Client: A loop proline, flanked by an aspartate and a threonine, is the most distinctive residue of this site. It belongs to CzcD, the cobalt-zinc-cadmium resistance protein from Luteococcus, or perhaps to one domain of it. The binder is a nanobody, and both chains are numbered straight through from their first residue.
Target sequence: MTTELPLANQSGGCGCGHEHEIEVPTLVAGQIPHAVRHGAIIGALGQLPSGGRMDLVAPHVPTPLLDQIEQLFPGVYSTQVIDPTPQAYRIRFTKA
Starting nanobody: QVQLVESGGGLVQPGGSLRLSCAASGFSISDYFIGWYRQAPGKQRELVARFSSGGSTYYADSVKGRFTISGDNAKNTVYLQMNSLKPEDTAVYYCNAESILLRPGGRQDVYWGQGTQVTVSS

In silico complex, binder last:
């Protein structure tokens, strides 16, 4: 039984002094209870620093959510599709 | 005007090869995922292969190792090389373009070609 979402970990403690690929924090929409899903995702986006990124995995592009985000935060988040498959779209947000 | 034009379909014997082409106009293929879907009579349309200029590729398990998708940015054209064709590959093949960047409000630009028939029969 898993109660926590994995988060990107790294690399601020790395002794090599060079950038490592940092796993982008990822939420899976279907794992968030429907009643709180939009609020949880919007809240997570709000915690990103400028230039920060977060991924959302959904079965399709979640247009109603993305429209709501743009209405609430005009011009703050850009989005792109990452490696879509027939069963899943990964949507990457970048905070201005 | 945005347009995707497929070509290269036809009749071929089992074990044969065909190369499909998808010529795009009105946008650069480098900004899109370009895919090939197929639909046999009475079946749902399925994604066969998808390509992006950033090097991302996808192949359905049923075609992996037999089909190869590639792109030519200078010609704004994507190809599907189909080898070792089987009767089960018979379908209308459609070219599809889906934008990598989403417009504000989460809108994705999606375009479809008209389709080209591939028939694998002895």
């Amino acid at each position: 039984m898993t109660t926590e979402l994995p988060l990107a970990n790294q690399s601020g403690g790395c002794g090599c002094g060079h950038e490592h690929e940092i796993e982008v924090p990822t939420l899976v929409a279907g794992q968030i209870p429907h009643a709180v899903r939009h609020g949880a995702i919007i809240g997570a986006l709000g915690q990103l620093p400028s230039g920060g990124r977060m991924d959302l995995v959904a079965p399709h592009v979640p247009t109603p959510l993305l429209d709501q985000i743009e209405q609430l935060f005009p011009g703050v988040y850009s989005t792109q599709v990452i490696d879509p498959t027939p069963q899943a779209y990964r949507i990457r947000f970048t905070k201005a | 005007q945005v347009q995707l034009v497929e070509s290269g379909g036809g009749l071929v014997q089992p074990g044969g090869s065909l190369r499909l082409s998808c010529a795009a106009s009105g946008f650069s293929i480098s900004d899109y995922f370009i895919g090939w879907y197929r639909q046999a009579p009475g079946k749902q349309r399925e994604l066969v292969a998808r390509f992006s200029s950033g090097g991302s590729t996808y192949y359905a398990d049923s075609v992996k190792g037999r089909f190869t998708i590639s792109g030519d940015n200078a010609k704004n054209t994507v190809y599907l090389q189909m080898n070792s064709l089987k009767p089960e590959d018979t379908a209308v093949y459609y070219c599809n373009a889906e934008s990598i960047l989403l417009r504000p409000g989460g809108r994705q630009d999606v375009y479809w070609g008209q389709g080209t028939q591939v028939t694998v029969s002895s």
What does the nanobody do around that proline?

Consultant: The proline is P84, in the loop that follows the target strand T79 to I82. From CDR2, R50 lies against P84 and hydrogen-bonds to its backbone, while F33 in CDR1 covers P84 and V81. Nearby, L47 and Y58 rest on the target's P86. CDR3 runs along the strand and reaches the target helix that holds L66 and E70. All of this is modelled: both the structures and the binding effects come from calculation, and no experiment stands behind them.

Client: Start with CDR1, then. F33->L replaces the ring that sits over V81 and P84 with a smaller, still greasy side chain. What happens?

Consultant: The mutant is less likely to bind, by the model, so the working design stays as it is. The prediction gives no placement firm enough to read contacts from. A likely reason is that leucine lacks the flat aromatic face of phenylalanine.

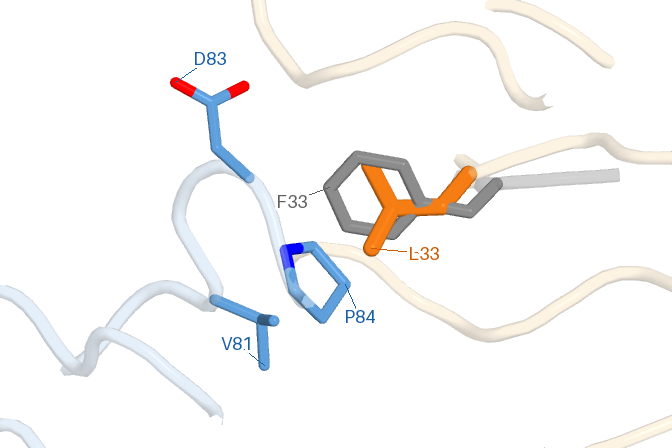
F33->L near the target's V81, D83 and P84, with the old side chain in gray, the new one in orange and the target in blue. Here and below, any dashes link polar atoms that lie close in one sampled model; only those that persist from model to model count as bonds in the text.

Client: Next is L102->R, in CDR3. L102 pairs backbone to backbone with T79 of the target, and its side chain nestles among T79, V81 and I91. Does an arginine fit there?

Consultant: The substitution is predicted to impair binding severely, and it is dropped. No trustworthy pose comes with it. Arginine brings a positive charge to a spot lined by V81 and I91, which probably offer it little in return.

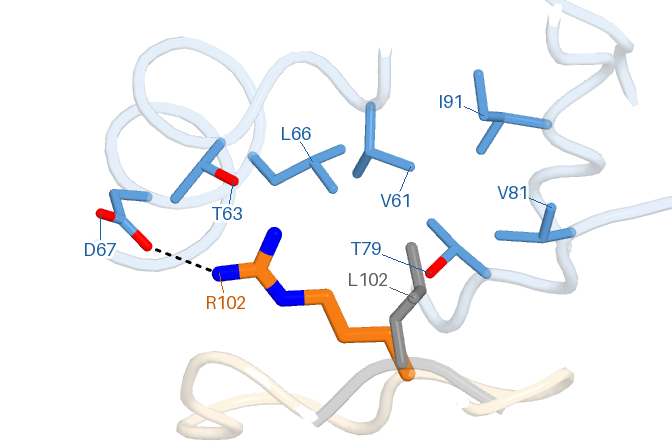
L102->R among the target's V61, T63, L66, D67, T79, V81 and I91.

Client: In CDR2, S56 makes a single hydrogen bond to the target's D83. What does S56->Y do?

Consultant: It brings a large predicted gain, and Y56 enters the working design. The new side chain lies over D83 and P84 and hydrogen-bonds to the backbone of P84. The bond to D83 itself is gone, so the benefit probably comes from the broad aromatic surface and the new polar contact.

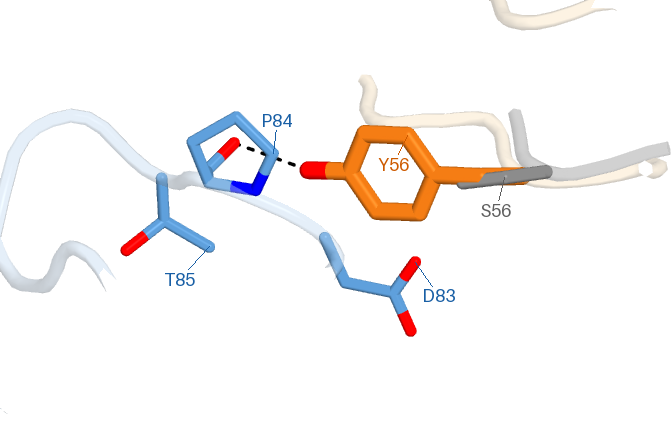
S56->Y beside the target's D83, P84 and T85.

Client: With Y56 in place, consider E98->G in CDR3. E98 hydrogen-bonds to Y89 of the target, and glycine has no side chain at all.

Consultant: By the model, this mutant is far less likely to bind, and E98 is kept. Its contacts can't be read with confidence. The simplest inference is that the hydrogen bond to Y89 matters, since glycine has nothing to replace it.

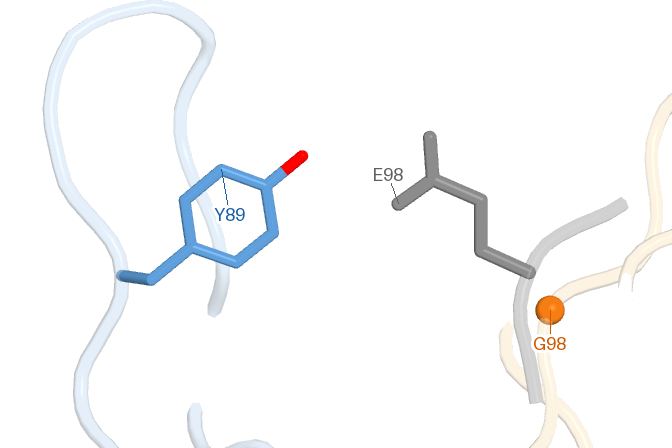
E98->G facing the target's Y89.

Client: Back to position 33, where F33 still covers V81 and P84. F33->M offers a long, flexible, nonpolar side chain instead of a ring.

Consultant: A large predicted loss follows, and F33 remains. Again the interface isn't modelled firmly enough to describe. Like leucine, methionine is greasy but not aromatic, which hints that grease alone doesn't suffice here.

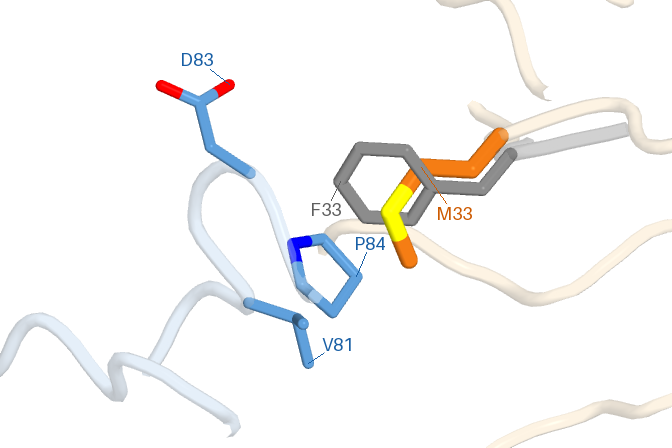
F33->M by the target's V81, D83 and P84.

Client: E98->L removes the same hydrogen bond to Y89 but leaves a bulky side chain. Is that different from glycine?

Consultant: Not in outcome: binding is predicted to be much impaired, and the working design is unchanged. L98 only grazes P84 and Y89. Around it, Y56 now hydrogen-bonds to D83 and T85 but gives up the backbone of P84, and Y58 leaves P86. Both variants fit the idea that a polar group is needed opposite Y89.

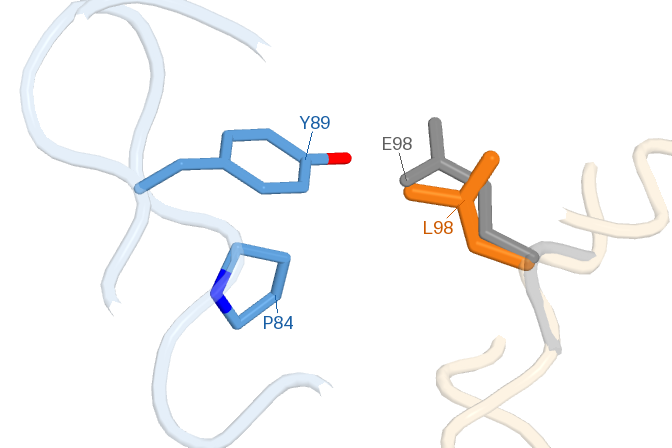
E98->L next to the target's P84 and Y89.

Client: L102->M is a gentler change than arginine, uncharged and close to leucine in size. The old residue still pairs with T79 and fills the space by V81 and I91.

Consultant: Even so, the mutant is much less likely to bind, by the model, and L102 stays. The pose is too uncertain to show what is lost. Charge can't be the explanation this time; perhaps the site is sensitive to side-chain shape, but the contacts don't settle it.

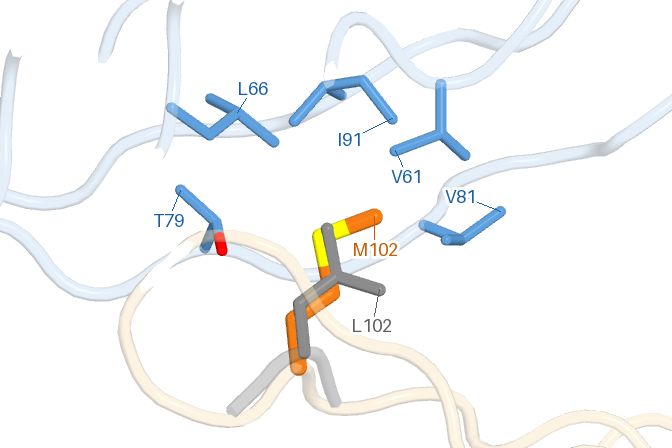
L102->M surrounded by the target's V61, L66, T79, V81 and I91.

Client: F33->Y keeps the ring over V81 and P84 and adds a hydroxyl group. How does the model take it?

Consultant: Binding is predicted to improve, clearly though less dramatically than with Y56, and Y33 joins the working design. Y33 still covers V81 and P84, now touches D83, and hydrogen-bonds to the backbone of V81 and D83. Y56 also gains a hydrogen bond to the backbone of D83. The likely advantage is an aromatic ring that can also make polar contacts.

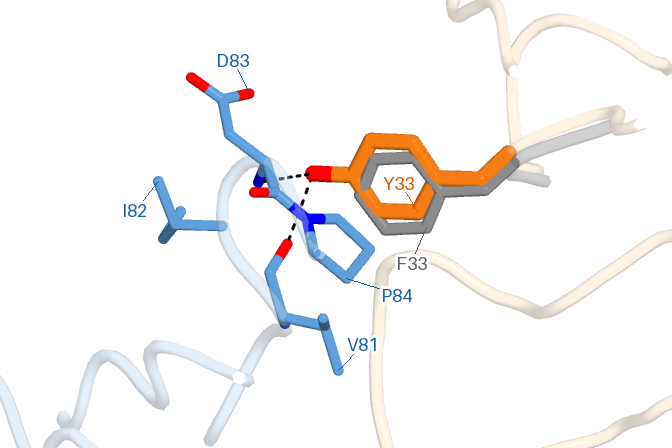
F33->Y against the target's V81, I82, D83 and P84.

Client: Then Y33->A tests that side chain by cutting it back to a methyl group. At stake are the contacts with V81, D83 and P84 and the hydrogen bonds to the backbone of V81 and D83.

Consultant: The predicted loss is large, and Y33 is retained. The model can't place this mutant confidently. Alanine can supply neither the ring nor the hydrogen bonds, which is probably reason enough.

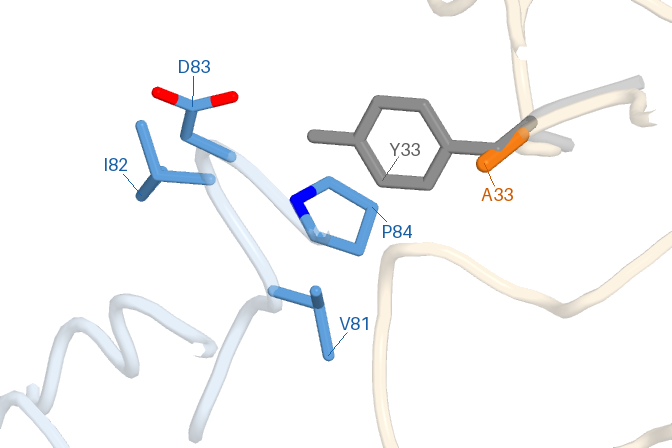
Y33->A near the target's V81, I82, D83 and P84.

Client: R50 in CDR2 lies against P84 and hydrogen-bonds to its backbone. R50->F puts an aromatic ring next to that proline.

Consultant: This mutant is far less likely to bind, by the model, and R50 is kept. F50 does still touch P84, but the hydrogen bond is gone. Phenylalanine has no polar group to restore it, so contact with the proline is apparently not enough.

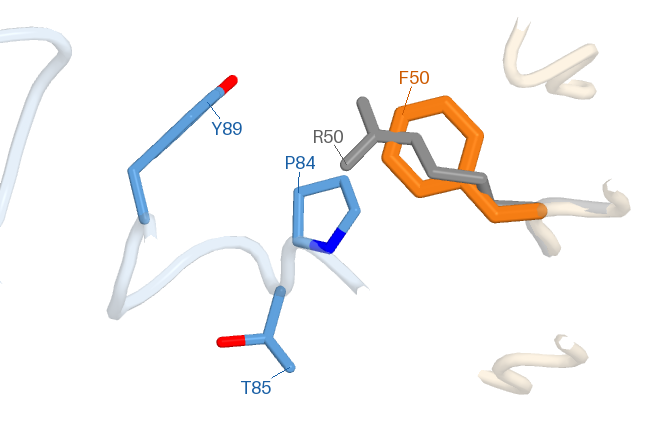
R50->F beside the target's P84, T85 and Y89.

Client: G105, near the end of CDR3, only skims the target's helix at T63, L66, D67 and E70. What if G105->I fills that space?

Consultant: The substitution is predicted to impair binding, and it isn't carried forward. I105 does make fuller contact, with L66, E70 and T79, and the backbone of G106 gains a hydrogen bond to T63. In exchange, P104 comes away from E70. The added bulk may disturb the loop more than its new contacts repay.

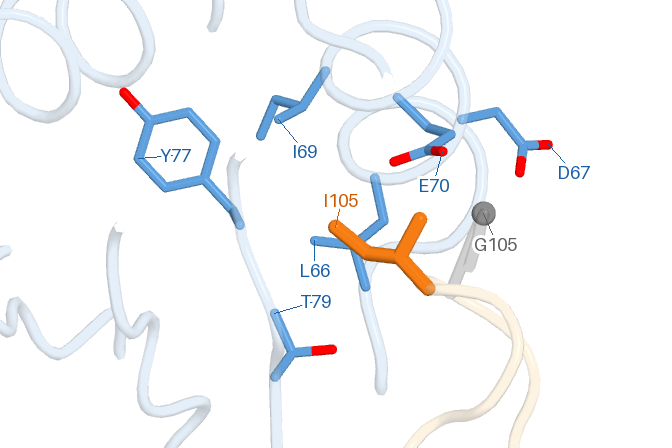
G105->I over the target's L66, D67, I69, E70, Y77 and T79.

Client: I100, also in CDR3, is listed only for a backbone-to-backbone hydrogen bond with V81. Does I100->G, which leaves the backbone but no side chain, change anything?

Consultant: Yes, a clear predicted loss, so I100 stays. The backbone pairing with V81 survives and Y33 picks up I82, but L101 loses Q80 and L102 loses I91. Glycine is more flexible than isoleucine, which may loosen the neighbouring residues.

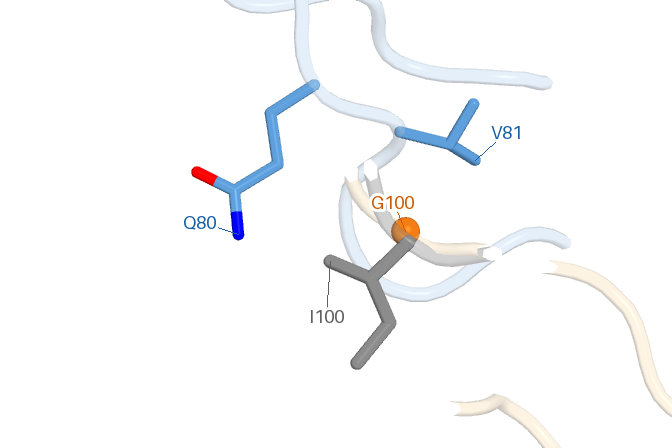
I100->G along the target's Q80 and V81.

Client: P104 rests on E70 in the target's helix. How does P104->T fare, with a smaller, polar side chain?

Consultant: It is less likely to bind, by the model, and the working design keeps P104. T104 still touches E70, so the contacts don't explain the drop. Proline's stiffness may help hold the loop, but that is only a guess.

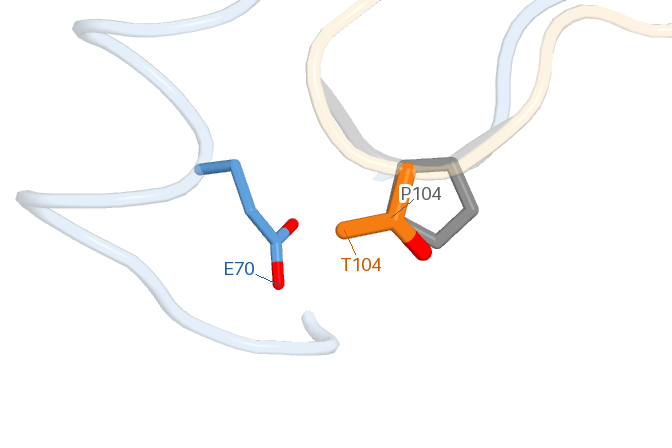
P104->T at the target's E70.

Client: Y33->L returns to leucine at position 33, now with Y56 alongside. The tyrosine touches V81, D83 and P84 and hydrogen-bonds to the backbone of V81 and D83.

Consultant: Binding is predicted to suffer badly, and Y33 holds its place. L33 keeps V81 and P84 but loses D83 and both hydrogen bonds. Y56 gives up its bond to the backbone of D83, and L102 its contact with I91. Leucine offers neither a ring nor a polar group, in keeping with the other changes tried here.

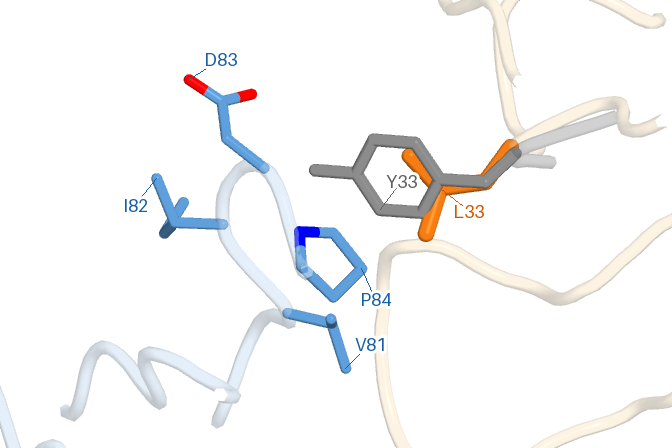
Y33->L by the target's V81, I82, D83 and P84.

Client: G105->F places a large ring where glycine just brushes T63, L66, D67 and E70. Is the result like that of isoleucine?

Consultant: It is: a plain predicted loss, with G105 kept. F105 reaches L66, I69, E70, Y77, S78 and T79, a much wider spread, yet P104 again lets go of E70. Both bulky side chains gain surface without a predicted benefit, so size itself may be the problem.

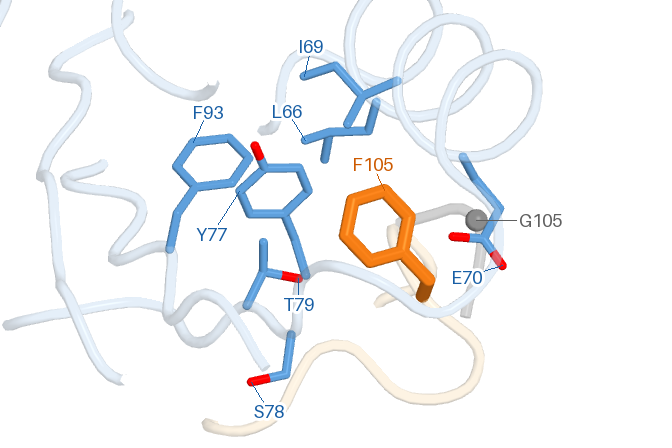
G105->F near the target's L66, I69, E70, Y77, S78, T79 and F93, with the old binder laid onto the new pose.

Client: The neighbouring G106 passes lightly by V61, T63 and L66. G106->N adds a modest polar side chain.

Consultant: That makes the mutant much less likely to bind, by the model, and G106 remains. N106 lies on L66 and hydrogen-bonds to its backbone, while P104 loses E70. Any side chain here may force the loop to shift, and the new hydrogen bond doesn't appear to compensate.

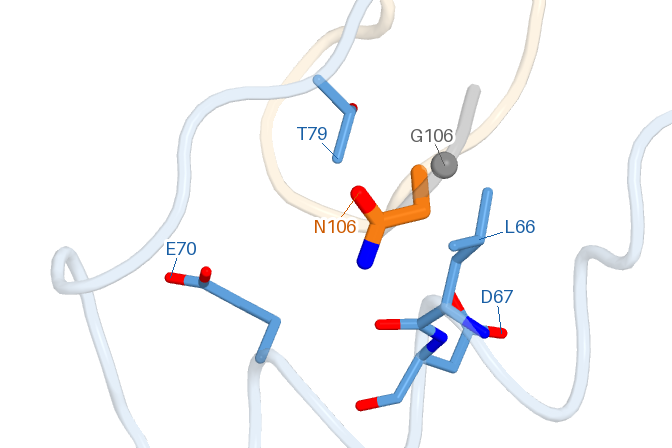
G106->N over the target's L66, D67, E70 and T79.

Client: Y56 covers D83 and P84 and hydrogen-bonds to the backbone of both. Y56->T keeps a hydroxyl group but removes the ring.

Consultant: A large predicted loss results, and Y56 is retained. T56 keeps just one hydrogen bond, to D83, much as the original serine did. Serine and threonine are both small, which supports the view that this position benefits from the tyrosine ring.

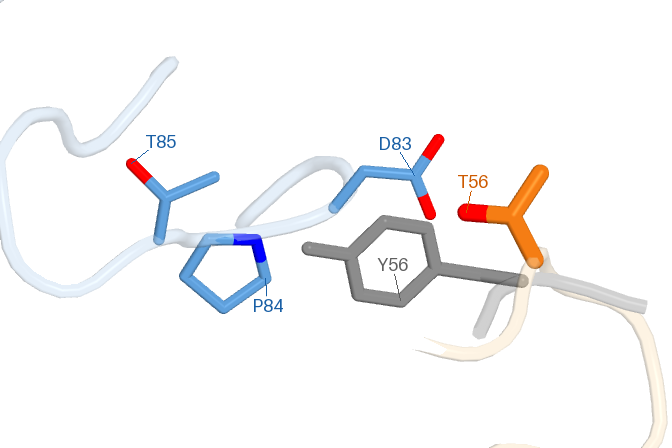
Y56->T facing the target's D83, P84 and T85.

Client: G106->Y puts a large aromatic residue beside V61, T63 and L66, where glycine makes only light contact.

Consultant: Binding is again predicted to be greatly impaired, and the glycine stays. Y106 touches L66, I69, E70, Y77 and T79, and hydrogen-bonds to E70 and to the backbone of Y77. P104 still loses E70. As with asparagine, new contacts don't rescue the mutant, so a side chain of either size seems unwelcome.

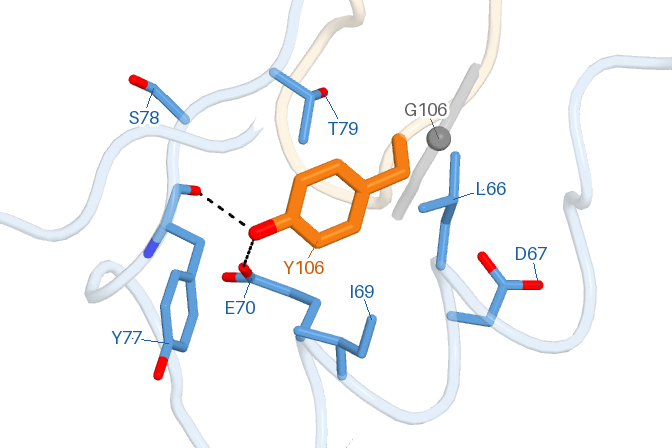
G106->Y among the target's L66, D67, I69, E70, Y77, S78 and T79.

Client: I100->L keeps a greasy side chain of the same size, on a residue that pairs with V81 through its backbone.

Consultant: The model expects weaker binding, a plain loss, and I100 is kept. The pairing with V81 is intact and no other contact change is listed, so the contacts leave this result unexplained.

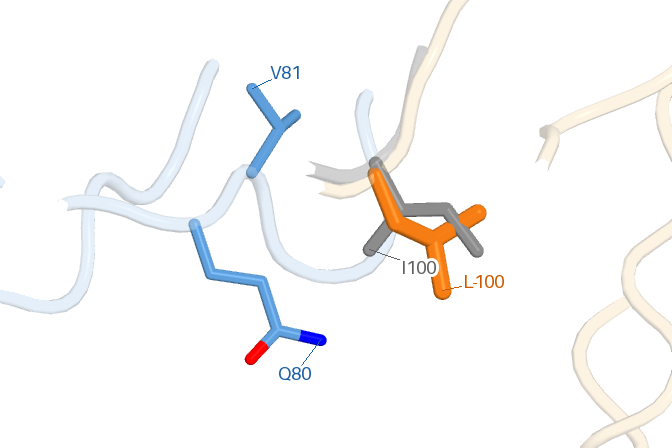
I100->L along the target's Q80 and V81.

Client: Which design stands as the best overall, and how does it differ from the start?

Consultant: It is the starting nanobody with two substitutions, S56->Y and F33->Y. By the model, it is far more likely to bind than the start, and its predicted interface is confident.
Best design: QVQLVESGGGLVQPGGSLRLSCAASGFSISDYYIGWYRQAPGKQRELVARFSSGGYTYYADSVKGRFTISGDNAKNTVYLQMNSLKPEDTAVYYCNAESILLRPGGRQDVYWGQGTQVTVSS

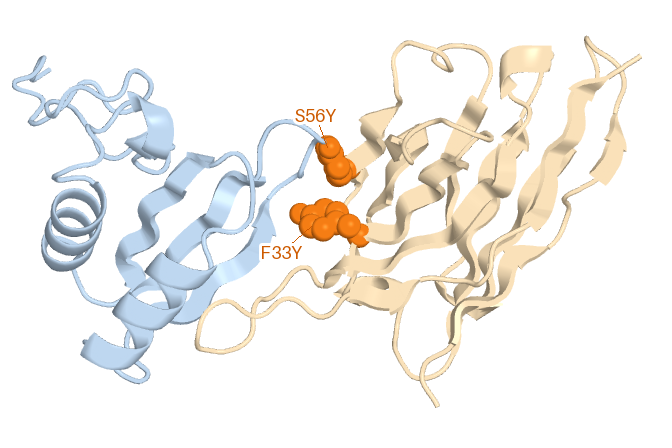
The whole complex, with the target in pale blue, the binder in pale orange and the side chains that differ from the start, Y33 and Y56, as orange spheres.

Client: What, then, does this target want from a binder?

Consultant: The predictions favor tyrosine at positions 33 and 56, where it can cover the loop at D83 and P84 and hydrogen-bond to the target's backbone. Small or purely aliphatic side chains do worse at 33, and serine and threonine do worse at 56. At 50, they favor arginine, which adds a hydrogen bond to its contact with P84; phenylalanine, the only alternative tried, keeps just the contact.

In CDR3, they favor a polar residue at 98 opposite Y89, though only glutamate has been tried in that role. L102 suits the space by T79, V81 and I91, and neither arginine nor methionine replaces it. I100 and P104 are also best left alone, for reasons the contacts don't make clear. Glycine is favored at 105 and 106: every side chain tried there touches more of the helix, loses the contact between P104 and E70, and is predicted to bind less well. L47, Y58 and L101 also touch the target, but no substitution tests them.

So the things to avoid are bulk at the two glycines, charge at 102, and trading away hydrogen bonds around P84 and Y89 for greasy contact. More contact is not, by itself, a predicted gain.